Designing a minibinder for an acidic surface on a collagen-like protein

A surface that mixes carboxylates with aromatic rings makes conflicting demands on a binder. The rings can be covered by nonpolar side chains, but the acids beside them are costly to strip of water unless they receive a polar partner. This is the problem posed by the collagen-like protein from Salinimicrobium, whose sequence here may represent a single domain. All the structures and outcomes that follow are computed from models of the interface, and none is measured.

Target sequence: MKKLLTFFTLATFALTSCSSDDVGPQGPPGPPGPPGEDGLVGIVFDIEGDFTEDNNYSLEAFYEDFTDEDVFETDVVHVYLLTGNDGEAEGEPVDIWSPLPQTRYVDGGGSMQYNYDYTYFSTYIYLDGDVDVSTLNATYTDNQVFRIAILPATFASDNNIDVANYDAVMSALKVNEREVPTVKIKQ

Starting minibinder: MTEEEQAILAAILAAAKKKGRSSEEAVDLFVKLVNRIETMAEFKKLRALFEDPDAKPAFQMIMKWLRDR

Folding the sequences together gives this model.
């Protein structure tokens, strides 16, 4: 049912009179992420950012900033938090990537969670929990790095892969992890 | 049309007017969003309408609507 009848009233008082709130733009576009080796399997890229009051303790990654490839409504998104490294393999650091959601128990009691949702044009990463996220120290909020994998809906079943297993996903994608682009998301 | 959809349309129309774009373009974009005819090209149009820093609250409202529906 097409009802465009209220065009008159709402059009004259649109939210464009909104405030000087300084929600900074997403950081400068990085180069497109490398496709999987055959170019048709998936898209992987990283973001780095701070969770702040100015961004409502959230980071949003718009896919157009990372790739010229189409992302489809049927694609699924998996997000991994960089939680550390595990020494070196062949002289190279080995990063530890942990799948979201990730729960942390904070000093003084309570918990917080790194979580996400997505559309076929962006991934939205946010803090949640029973603590006031504005009280979290920088260990939880600053310089957090996420790896975002955008995959066909049948990827896991076609490859018999548990998507919580980061190494299995990256191996199946045949992505060169050293060439994954990282973009710093500004406040 | 819901109250939420009315607010989304109003925001897109106002942003289009500020950018010197026609109301027909704004309505076409809105109709495509409502009917879930969404592509990267349509998202690029939406984002371009709201690129000014003072448009961020309206853009965030639209993005939340797109995620939640």
């Amino acid at each position: 049912m097409k009802k465009l009848l209220t065009f008159f009233t709402l059009a004259t008082f649109a939210l464009t009179s909104c405030s000087s709130d300084d929600v900074g733009p997403q950081g400068p576009p990085g180069p497109p992420g490398p496709p999987g080796e055959d170019g048709l399997v998936g898209i992987v890229f990283d973001i780095e950012g701070d969770f702040t009051e100015d961004n409502n303790y959230s980071l949003e990654a718009f896919y157009e900033d990372f790739t010229d490839e189409d992302v489809f409504e049927t694609d699924v998104v998996h997000v991994y938090l960089l939680t550390g490294n595990d020494g070196e393999a062949e002289g190279e650091p080995v990063d530890i990537w942990s799948p979201l959601p990730q729960t942390r128990y904070v000093d003084g009691g309570g918990s917080m969670q790194y979580n996400y949702d997505y559309t076929y044009f962006s991934t939205y990463i946010y803090l949640d929990g029973d603590v006031d996220v504005s009280t979290l120290n920088a260990t939880y909020t600053d310089n957090q790095v996420f790896r975002i994998a955008i995959l066909p809906a049948t990827f896991a079943s076609d490859n018999n892969i548990d998507v919580a297993n980061y190494d299995a996903v990256m191996s199946a994608l045949k992505v060169n992890e050293r060439e994954v682009p990282t973009v710093k998301i500004k406040q | 049309m819901t109250e939420e959809e009315q607010a989304i349309l109003a925001a897109i129309l106002a942003a289009a007017k500020k950018k010197g774009r026609s109301s027909e373009e704004a309505v076409d974009l809105f109709v495509k969003l409502v009917n879930r005819i969404e592509t990267m090209a349509e998202f690029k149009k939406l984002r371009a309408l709201f690129e000014d820093p003072d448009a961020k609250p309206a853009f965030q409202m639209i993005m939340k609507w797109l995620r939640d529906r």

The starting design, a helical chain of 69 residues, has no reliably predicted position on the target. Each trial mutates the best design so far, called the current lead, and is compared with it.

The first trial places phenylalanine in place of Leu33 in the binder's second helix and methionine in place of Arg36 in the following loop. With no settled starting pose, neither old residue has an assignable contact. The variant is predicted to bind far better and becomes the current lead. Neither new side chain touches the target consistently, so the contacts do not explain the gain. The pair may instead help organize the binder's own fold.

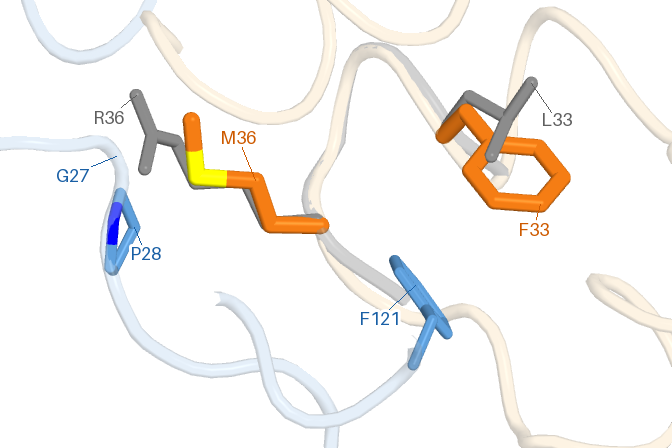
Phenylalanine in place of Leu33 and methionine in place of Arg36, with target Gly27, Pro28 and Phe121; close-ups show old side chains in gray, new ones in orange and target residues in blue. Only one of the repeated predictions is pictured each time, with dashes for its possible hydrogen bonds; the discussion ignores those that don't recur across predictions.

The second trial introduces methionine in place of Glu38, a loop residue that hydrogen bonds to target Tyr120, and leucine in place of Ala55, which lies in the fourth helix without a lasting target contact. This design comes out far behind in the prediction and has no dependable pose. The missing hydrogen bond or the added bulk at position 55 could be responsible.

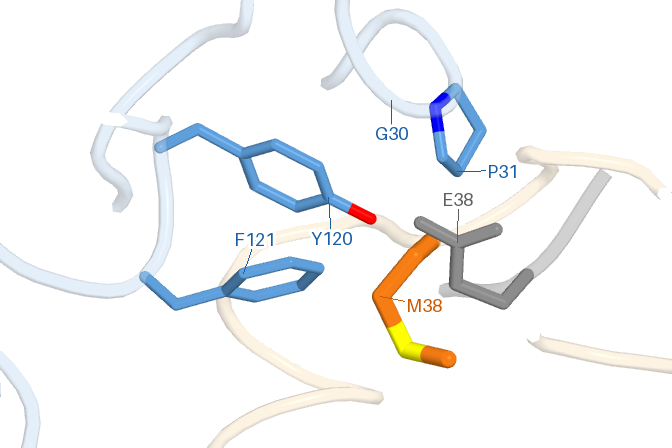
Methionine in place of Glu38, with target Tyr120 and Phe121.

The third trial has histidine in place of Glu4, leucine in place of Glu38 and histidine in place of Gln60. Glu4, in the first helix, has no regular partner on the target, whereas Glu38 hydrogen bonds to target Tyr120 and Gln60, in the fourth helix, to target Asn56. The variant is predicted to bind much worse, and its placement becomes uncertain. Two hydrogen-bonding residues change together, so their contributions cannot be separated.

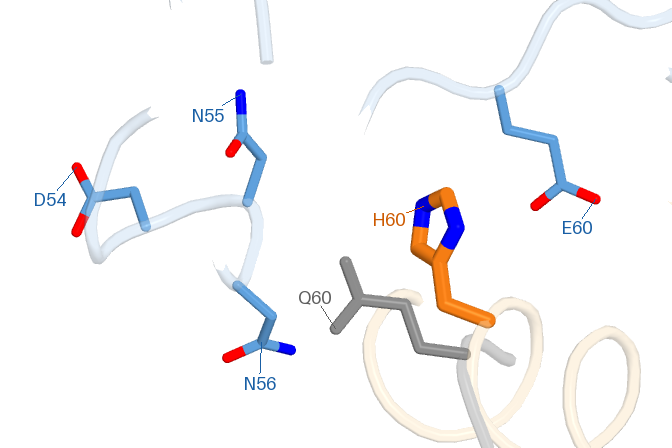
Histidine in place of Gln60, with target Asp54, Asn55, Asn56 and Glu60.

In the fourth trial, the binder carries glycine in place of Phe43, histidine in place of Arg67 and asparagine in place of Asp68. Phe43, in the third helix, rests against target Phe62 and Phe121. In the fourth helix, Arg67 forms a salt bridge with target Glu60 and lies against target Tyr124, while Asp68 has no consistent contact. The prediction puts this design well behind, without a settled pose. Glycine removes an entire ring and tends to weaken helices, and histidine is shorter than arginine and usually neutral, so either could undermine the interface.

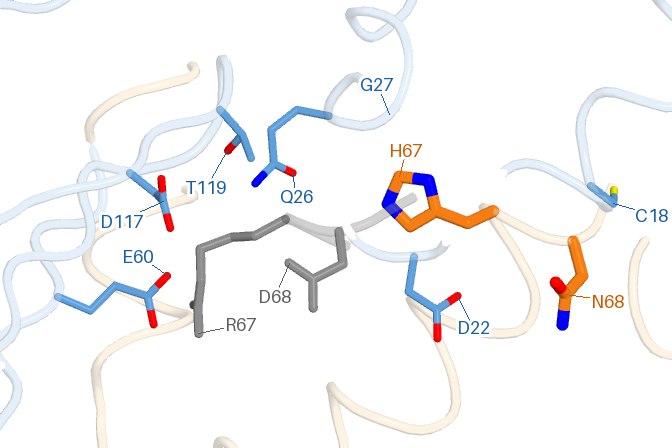
Histidine in place of Arg67 and asparagine in place of Asp68, with target residues including Glu60, Asp117 and Thr119.

The fifth trial uses glycine in place of Ala15 in the first helix and glutamate in place of Ile37 in the loop. Neither original residue engages the target steadily. The design is predicted to bind far worse. The new residues also make no lasting contact, but the binder shifts and its Gln60 loses the hydrogen bond to target Asn56. The effect seems indirect, perhaps arising from a less stable first helix.

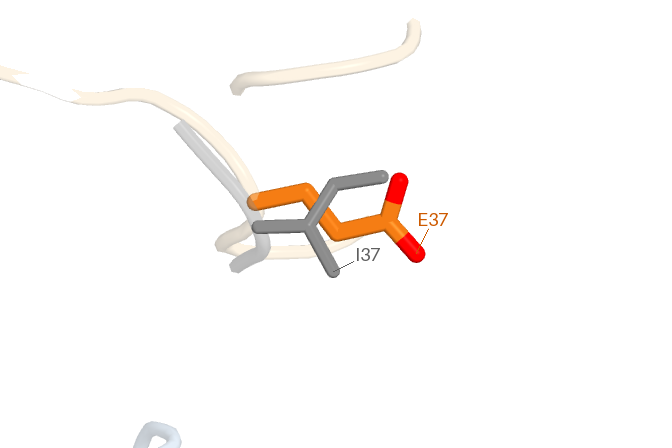
Glutamate in place of Ile37, with no target residue near enough to be drawn.

The sixth trial combines glutamine in place of Glu38, glutamine in place of Leu66 and aspartate in place of Arg67. Glu38 and Arg67 supply the links to target Tyr120 and Glu60, and Leu66, in the fourth helix, packs against target Phe121. The variant falls far behind in the prediction, and no reliable pose emerges. Aspartate would present a negative charge to the target's glutamate, and glutamine at position 66 would offer a polar group to a nonpolar ring, both plausible penalties.

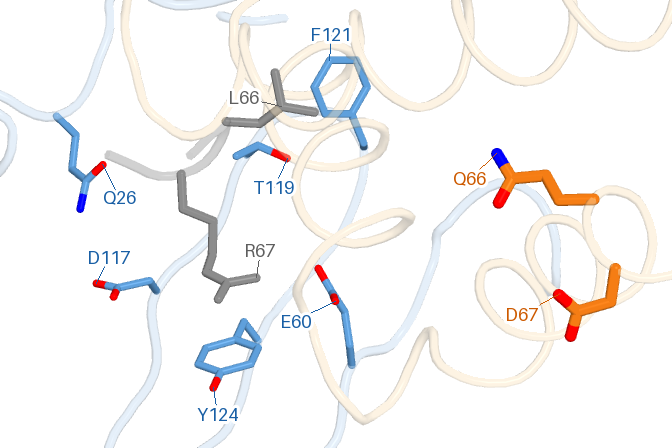
Glutamine in place of Leu66 and aspartate in place of Arg67, with target Glu60, Asp117, Thr119, Phe121 and Tyr124.

The seventh trial brings glutamine in place of Glu4, methionine in place of Glu38 and arginine in place of Lys44. Glu4 has no steady contact, Glu38 bonds to target Tyr120, and Lys44, in the third helix, lies against target Glu64. This combination is predicted to bind much worse and cannot be placed with confidence. Arginine preserves the positive charge, though with a broader tip, and the cause remains unclear.

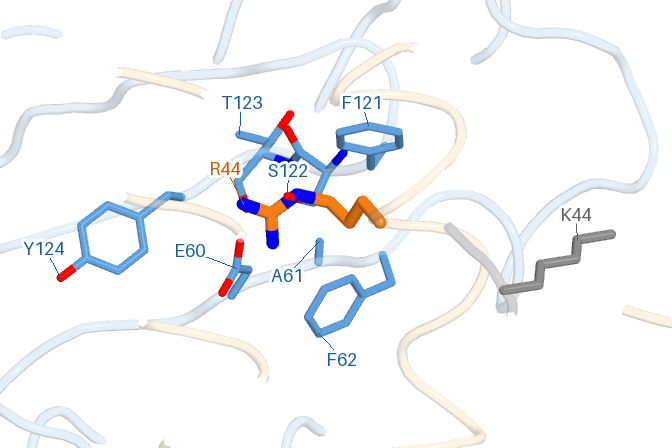
Arginine in place of Lys44, with target residues including Glu60, Phe62 and Phe121.

The eighth trial sets glutamine in place of Lys19, methionine in place of Glu38 and glycine in place of Ala58. Of the old residues only Glu38 has a regular contact, its hydrogen bond to target Tyr120; the others sit in the first and fourth helices. The variant comes out ahead in the prediction, and all three mutations pass into the current lead. Met38 packs against target Phe121, while Gln19 and Gly58 make no lasting contact. As the pose shifts, binder Leu66 and Arg67 gain packing on target Thr119, binder Met40 leaves target Tyr120, and binder Gln60 loses its bond to target Asn56.

A flexible, nonpolar methionine suits the face of an aromatic ring, and the new packing may outweigh the lost contacts. However, Met38 also appears in the second and seventh trials, both large setbacks, so its value apparently depends on the accompanying mutations.

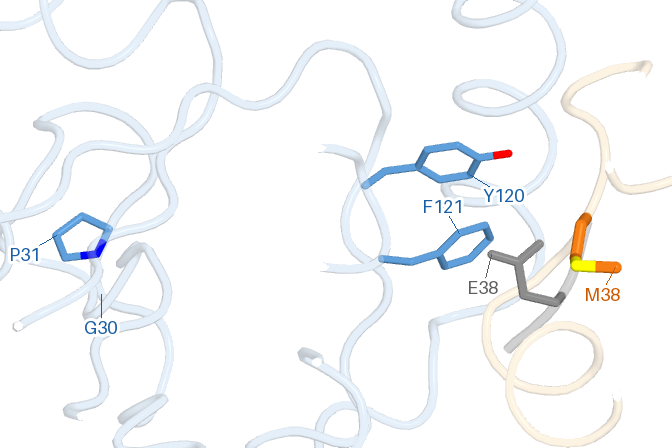
Methionine in place of Glu38, with target Gly30, Pro31, Tyr120 and Phe121.

The ninth trial tests alanine in place of Met38, which covers target Phe121, and tryptophan in place of Arg47. From the third helix, Arg47 packs against target Phe62 and Glu64 and forms salt bridges with target Glu64 and Asp65. The design is predicted to bind far worse, with no trustworthy pose. Alanine probably cannot reach the ring, and tryptophan has no charge to offer the two acids.

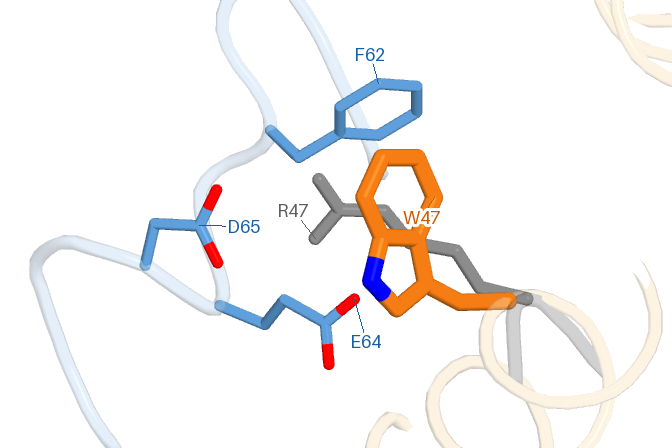
Tryptophan in place of Arg47, with target Phe62, Glu64 and Asp65.

The tenth trial alters neighboring loop positions, with valine in place of Ile37 and tryptophan in place of Met38. Ile37 only grazes target Tyr120, and Met38 lies on target Phe121. In the prediction, the variant comes out a long way behind and lacks a defined placement. A large, rigid indole may not fit where methionine does, although the smaller valine could also contribute.

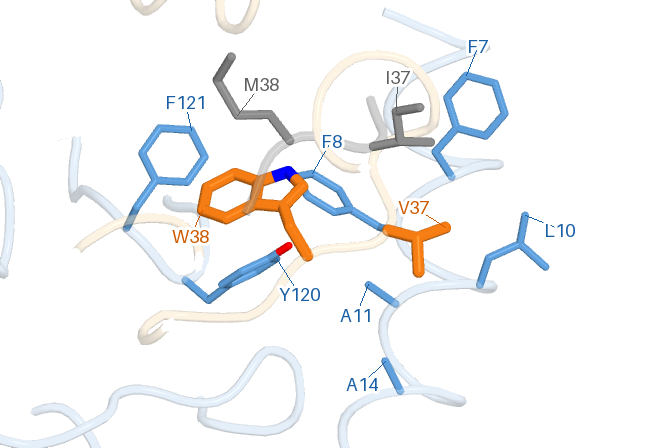
Valine in place of Ile37 and tryptophan in place of Met38, with target residues including Tyr120 and Phe121.

The eleventh trial puts tryptophan in place of Met40 and valine in place of Phe43, both in the third helix. Met40 contacts target Glu64 and Phe121, and Phe43 spans target Phe62 and Phe121. The result is predicted to bind much worse, and the pose is no longer secure. Valine is probably too short to span both rings, while tryptophan may crowd the adjoining space.

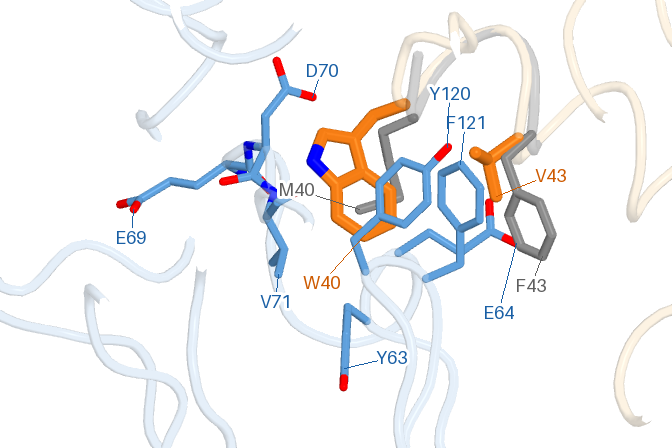
Tryptophan in place of Met40 and valine in place of Phe43, with target residues including Tyr63, Glu64 and Phe121.

The twelfth trial changes the same two residues, which share target Phe121, with leucine in place of Met40 and tryptophan in place of Phe43. It comes out far behind in the prediction. In the shifted pose, Leu40 packs against target Tyr63 and Glu64 and makes a backbone hydrogen bond to target Asp70. Trp43 keeps both target phenylalanines and adds target Glu64, and binder Phe33 reaches target Phe121. These extra contacts do not account for the decline, though the larger ring may force a poorer overall fit.

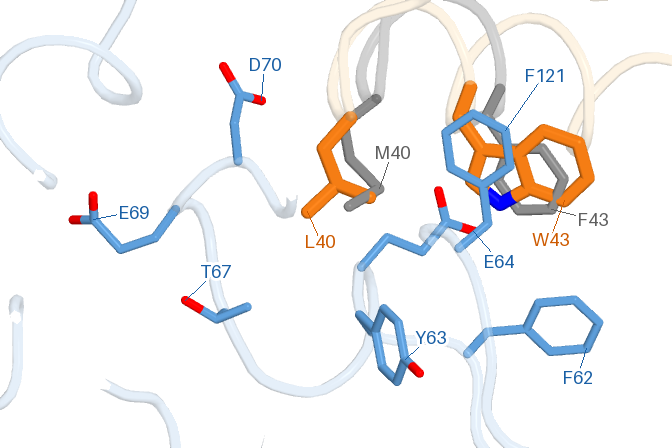
Leucine in place of Met40 and tryptophan in place of Phe43, with target residues including Phe62, Tyr63, Glu64, Asp70 and Phe121.

The thirteenth trial has glutamate in place of Met38, restoring the original residue, and tyrosine in place of Lys44. The outgoing side chains lie against target Phe121 and Glu64, respectively. The variant is predicted to bind far worse and finds no dependable pose. Because an earlier lead accommodates Glu38, some suspicion falls on the loss of lysine's charge near an acid, but this change is not isolated.

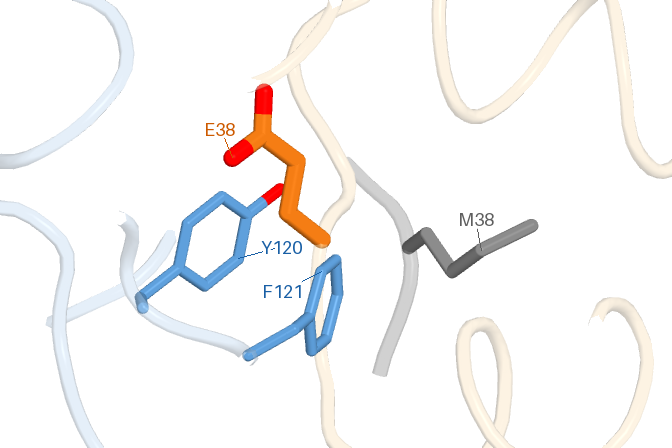
Glutamate in place of Met38, with target Tyr120 and Phe121.

At the binder's C-terminal end, the fourteenth trial places valine in place of Arg67 and glycine in place of Arg69. Arg67 pairs with target Glu60 and packs along target Asp117, Thr119 and Tyr124, while Arg69 has no steady partner. The prediction leaves this design far behind, with its placement unresolved. Valine lacks both the reach and the charge of Arg67, and the two mutations also make the binder less positive toward an acidic target.

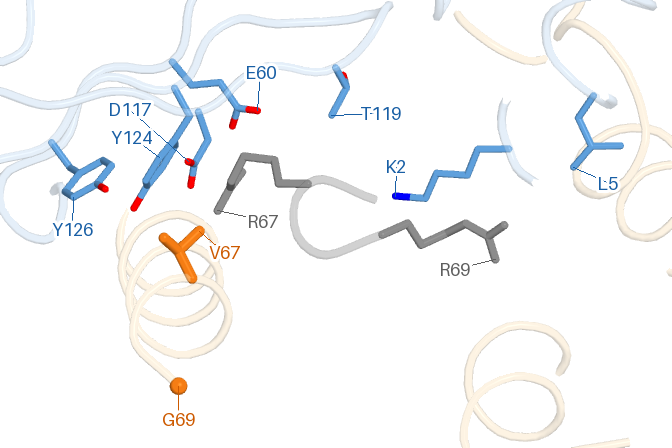
Valine in place of Arg67 and glycine in place of Arg69, with target residues including Glu60, Asp117, Thr119 and Tyr124.

The fifteenth trial introduces leucine in place of Arg47, histidine in place of Gln60 and tryptophan in place of Arg69. Arg47 bridges target Glu64 and Asp65, Gln60 now only brushes target Asn56, and Arg69 has no regular contact. This variant is predicted to bind much worse, and no convincing pose remains. The likeliest cause is at position 47, where leucine, like tryptophan earlier, would leave the acids without their positive partner.

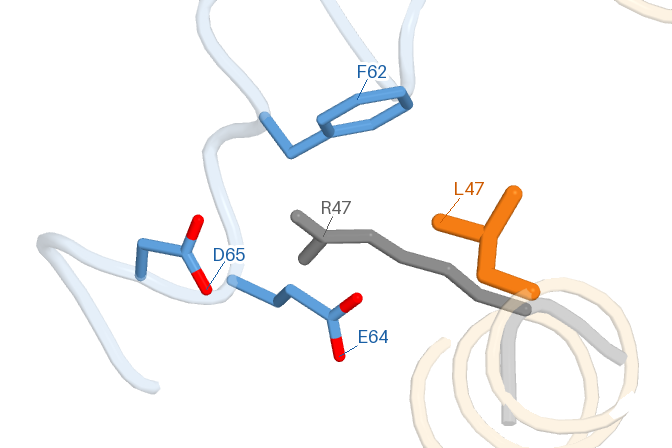
Leucine in place of Arg47, with target Phe62, Glu64 and Asp65.

The sixteenth trial pairs leucine in place of Met63, which rests on target Phe62 from the fourth helix, with alanine in place of Arg67, the partner of target Glu60. The design comes out well behind in the prediction and cannot be reliably positioned. Leucine keeps the nonpolar character of methionine, so the loss of arginine is the more probable explanation. Histidine, aspartate, valine and alanine at position 67 all accompany large setbacks, though always alongside other mutations.

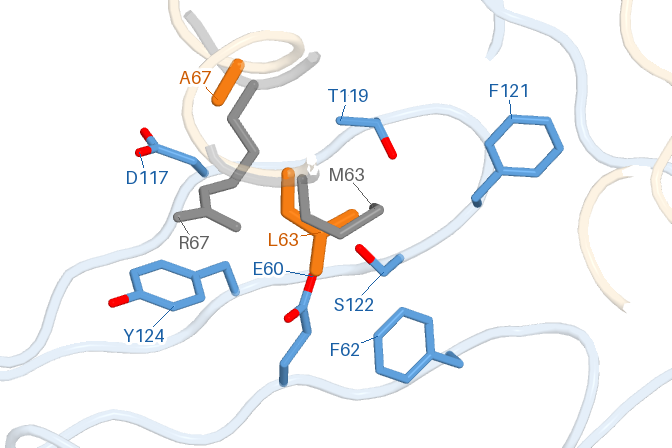
Leucine in place of Met63 and alanine in place of Arg67, with target Glu60, Phe62, Asp117, Thr119 and Tyr124.

The seventeenth trial uses glycine in place of Ala26, a second-helix residue without a steady target contact, and glutamate in place of Ile37, which grazes target Tyr120. The variant is predicted to bind better and becomes the current lead. The pose shifts, yet Gly26 makes no lasting contact and Glu37 still only skims target Tyr120, so the contacts offer no clear explanation. Glu37 also occurs in the unfavorable fifth trial, suggesting that its effect depends on the rest of the sequence.

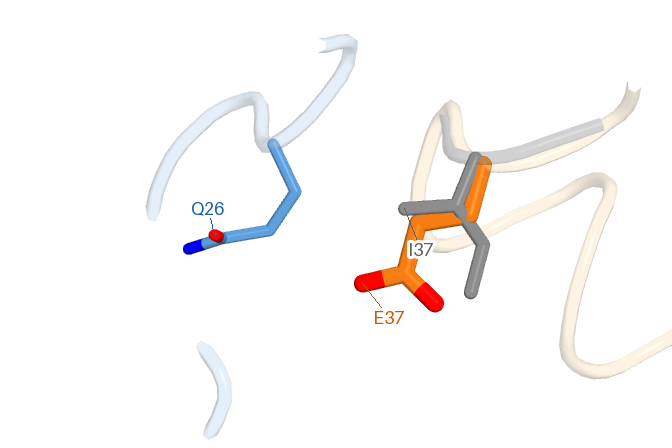
Glutamate in place of Ile37, with target Gln26.

This last lead is the best design overall. It is predicted to bind far better than the start, with a confidently modelled interface, and retains Gln19, Gly26, Phe33, Met36, Glu37, Met38 and Gly58 from the first, eighth and seventeenth trials.

Final minibinder: MTEEEQAILAAILAAAKKQGRSSEEGVDLFVKFVNMEMTMAEFKKLRALFEDPDAKPGFQMIMKWLRDR

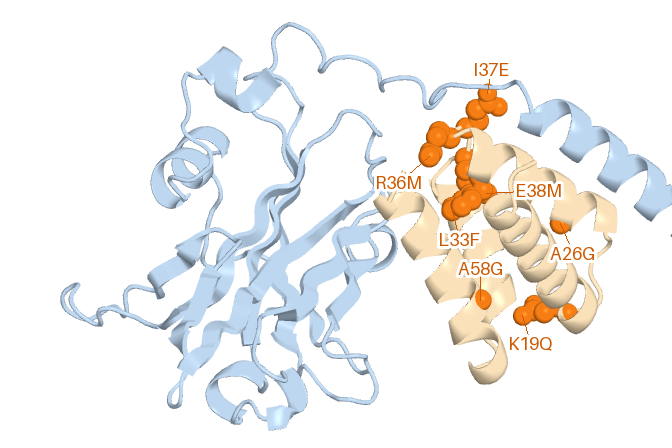
The final complex, with the target in pale blue, the binder in pale orange and side chains that differ from the start as orange spheres.

The predictions favor a binder that covers the target's two central phenylalanines with nonpolar side chains. Binder Phe43 spans both, Phe59 and Met63 cover target Phe62, and Met38 and Leu66 cover target Phe121, with Leu66 also reaching target Thr119. Around this patch they favor long, positively charged side chains. Binder Arg47 pairs with target Glu64 and Asp65 while lying on target Phe62, and binder Arg67 pairs with target Glu60 while packing along target Asp117, Thr119 and Tyr124. Binder Lys44 and Met40 add packing against target Glu64.

Since every trial combines mutations, the cautions are inferences. The predictions argue against replacing either bridging arginine with a neutral or acidic residue, shrinking Phe43, making position 66 polar, or introducing tryptophan at positions 38, 40, 43 or 47. They favor keeping well-sized nonpolar groups on the rings and positive charges beside the acids, and judging changes elsewhere in the binder in combination.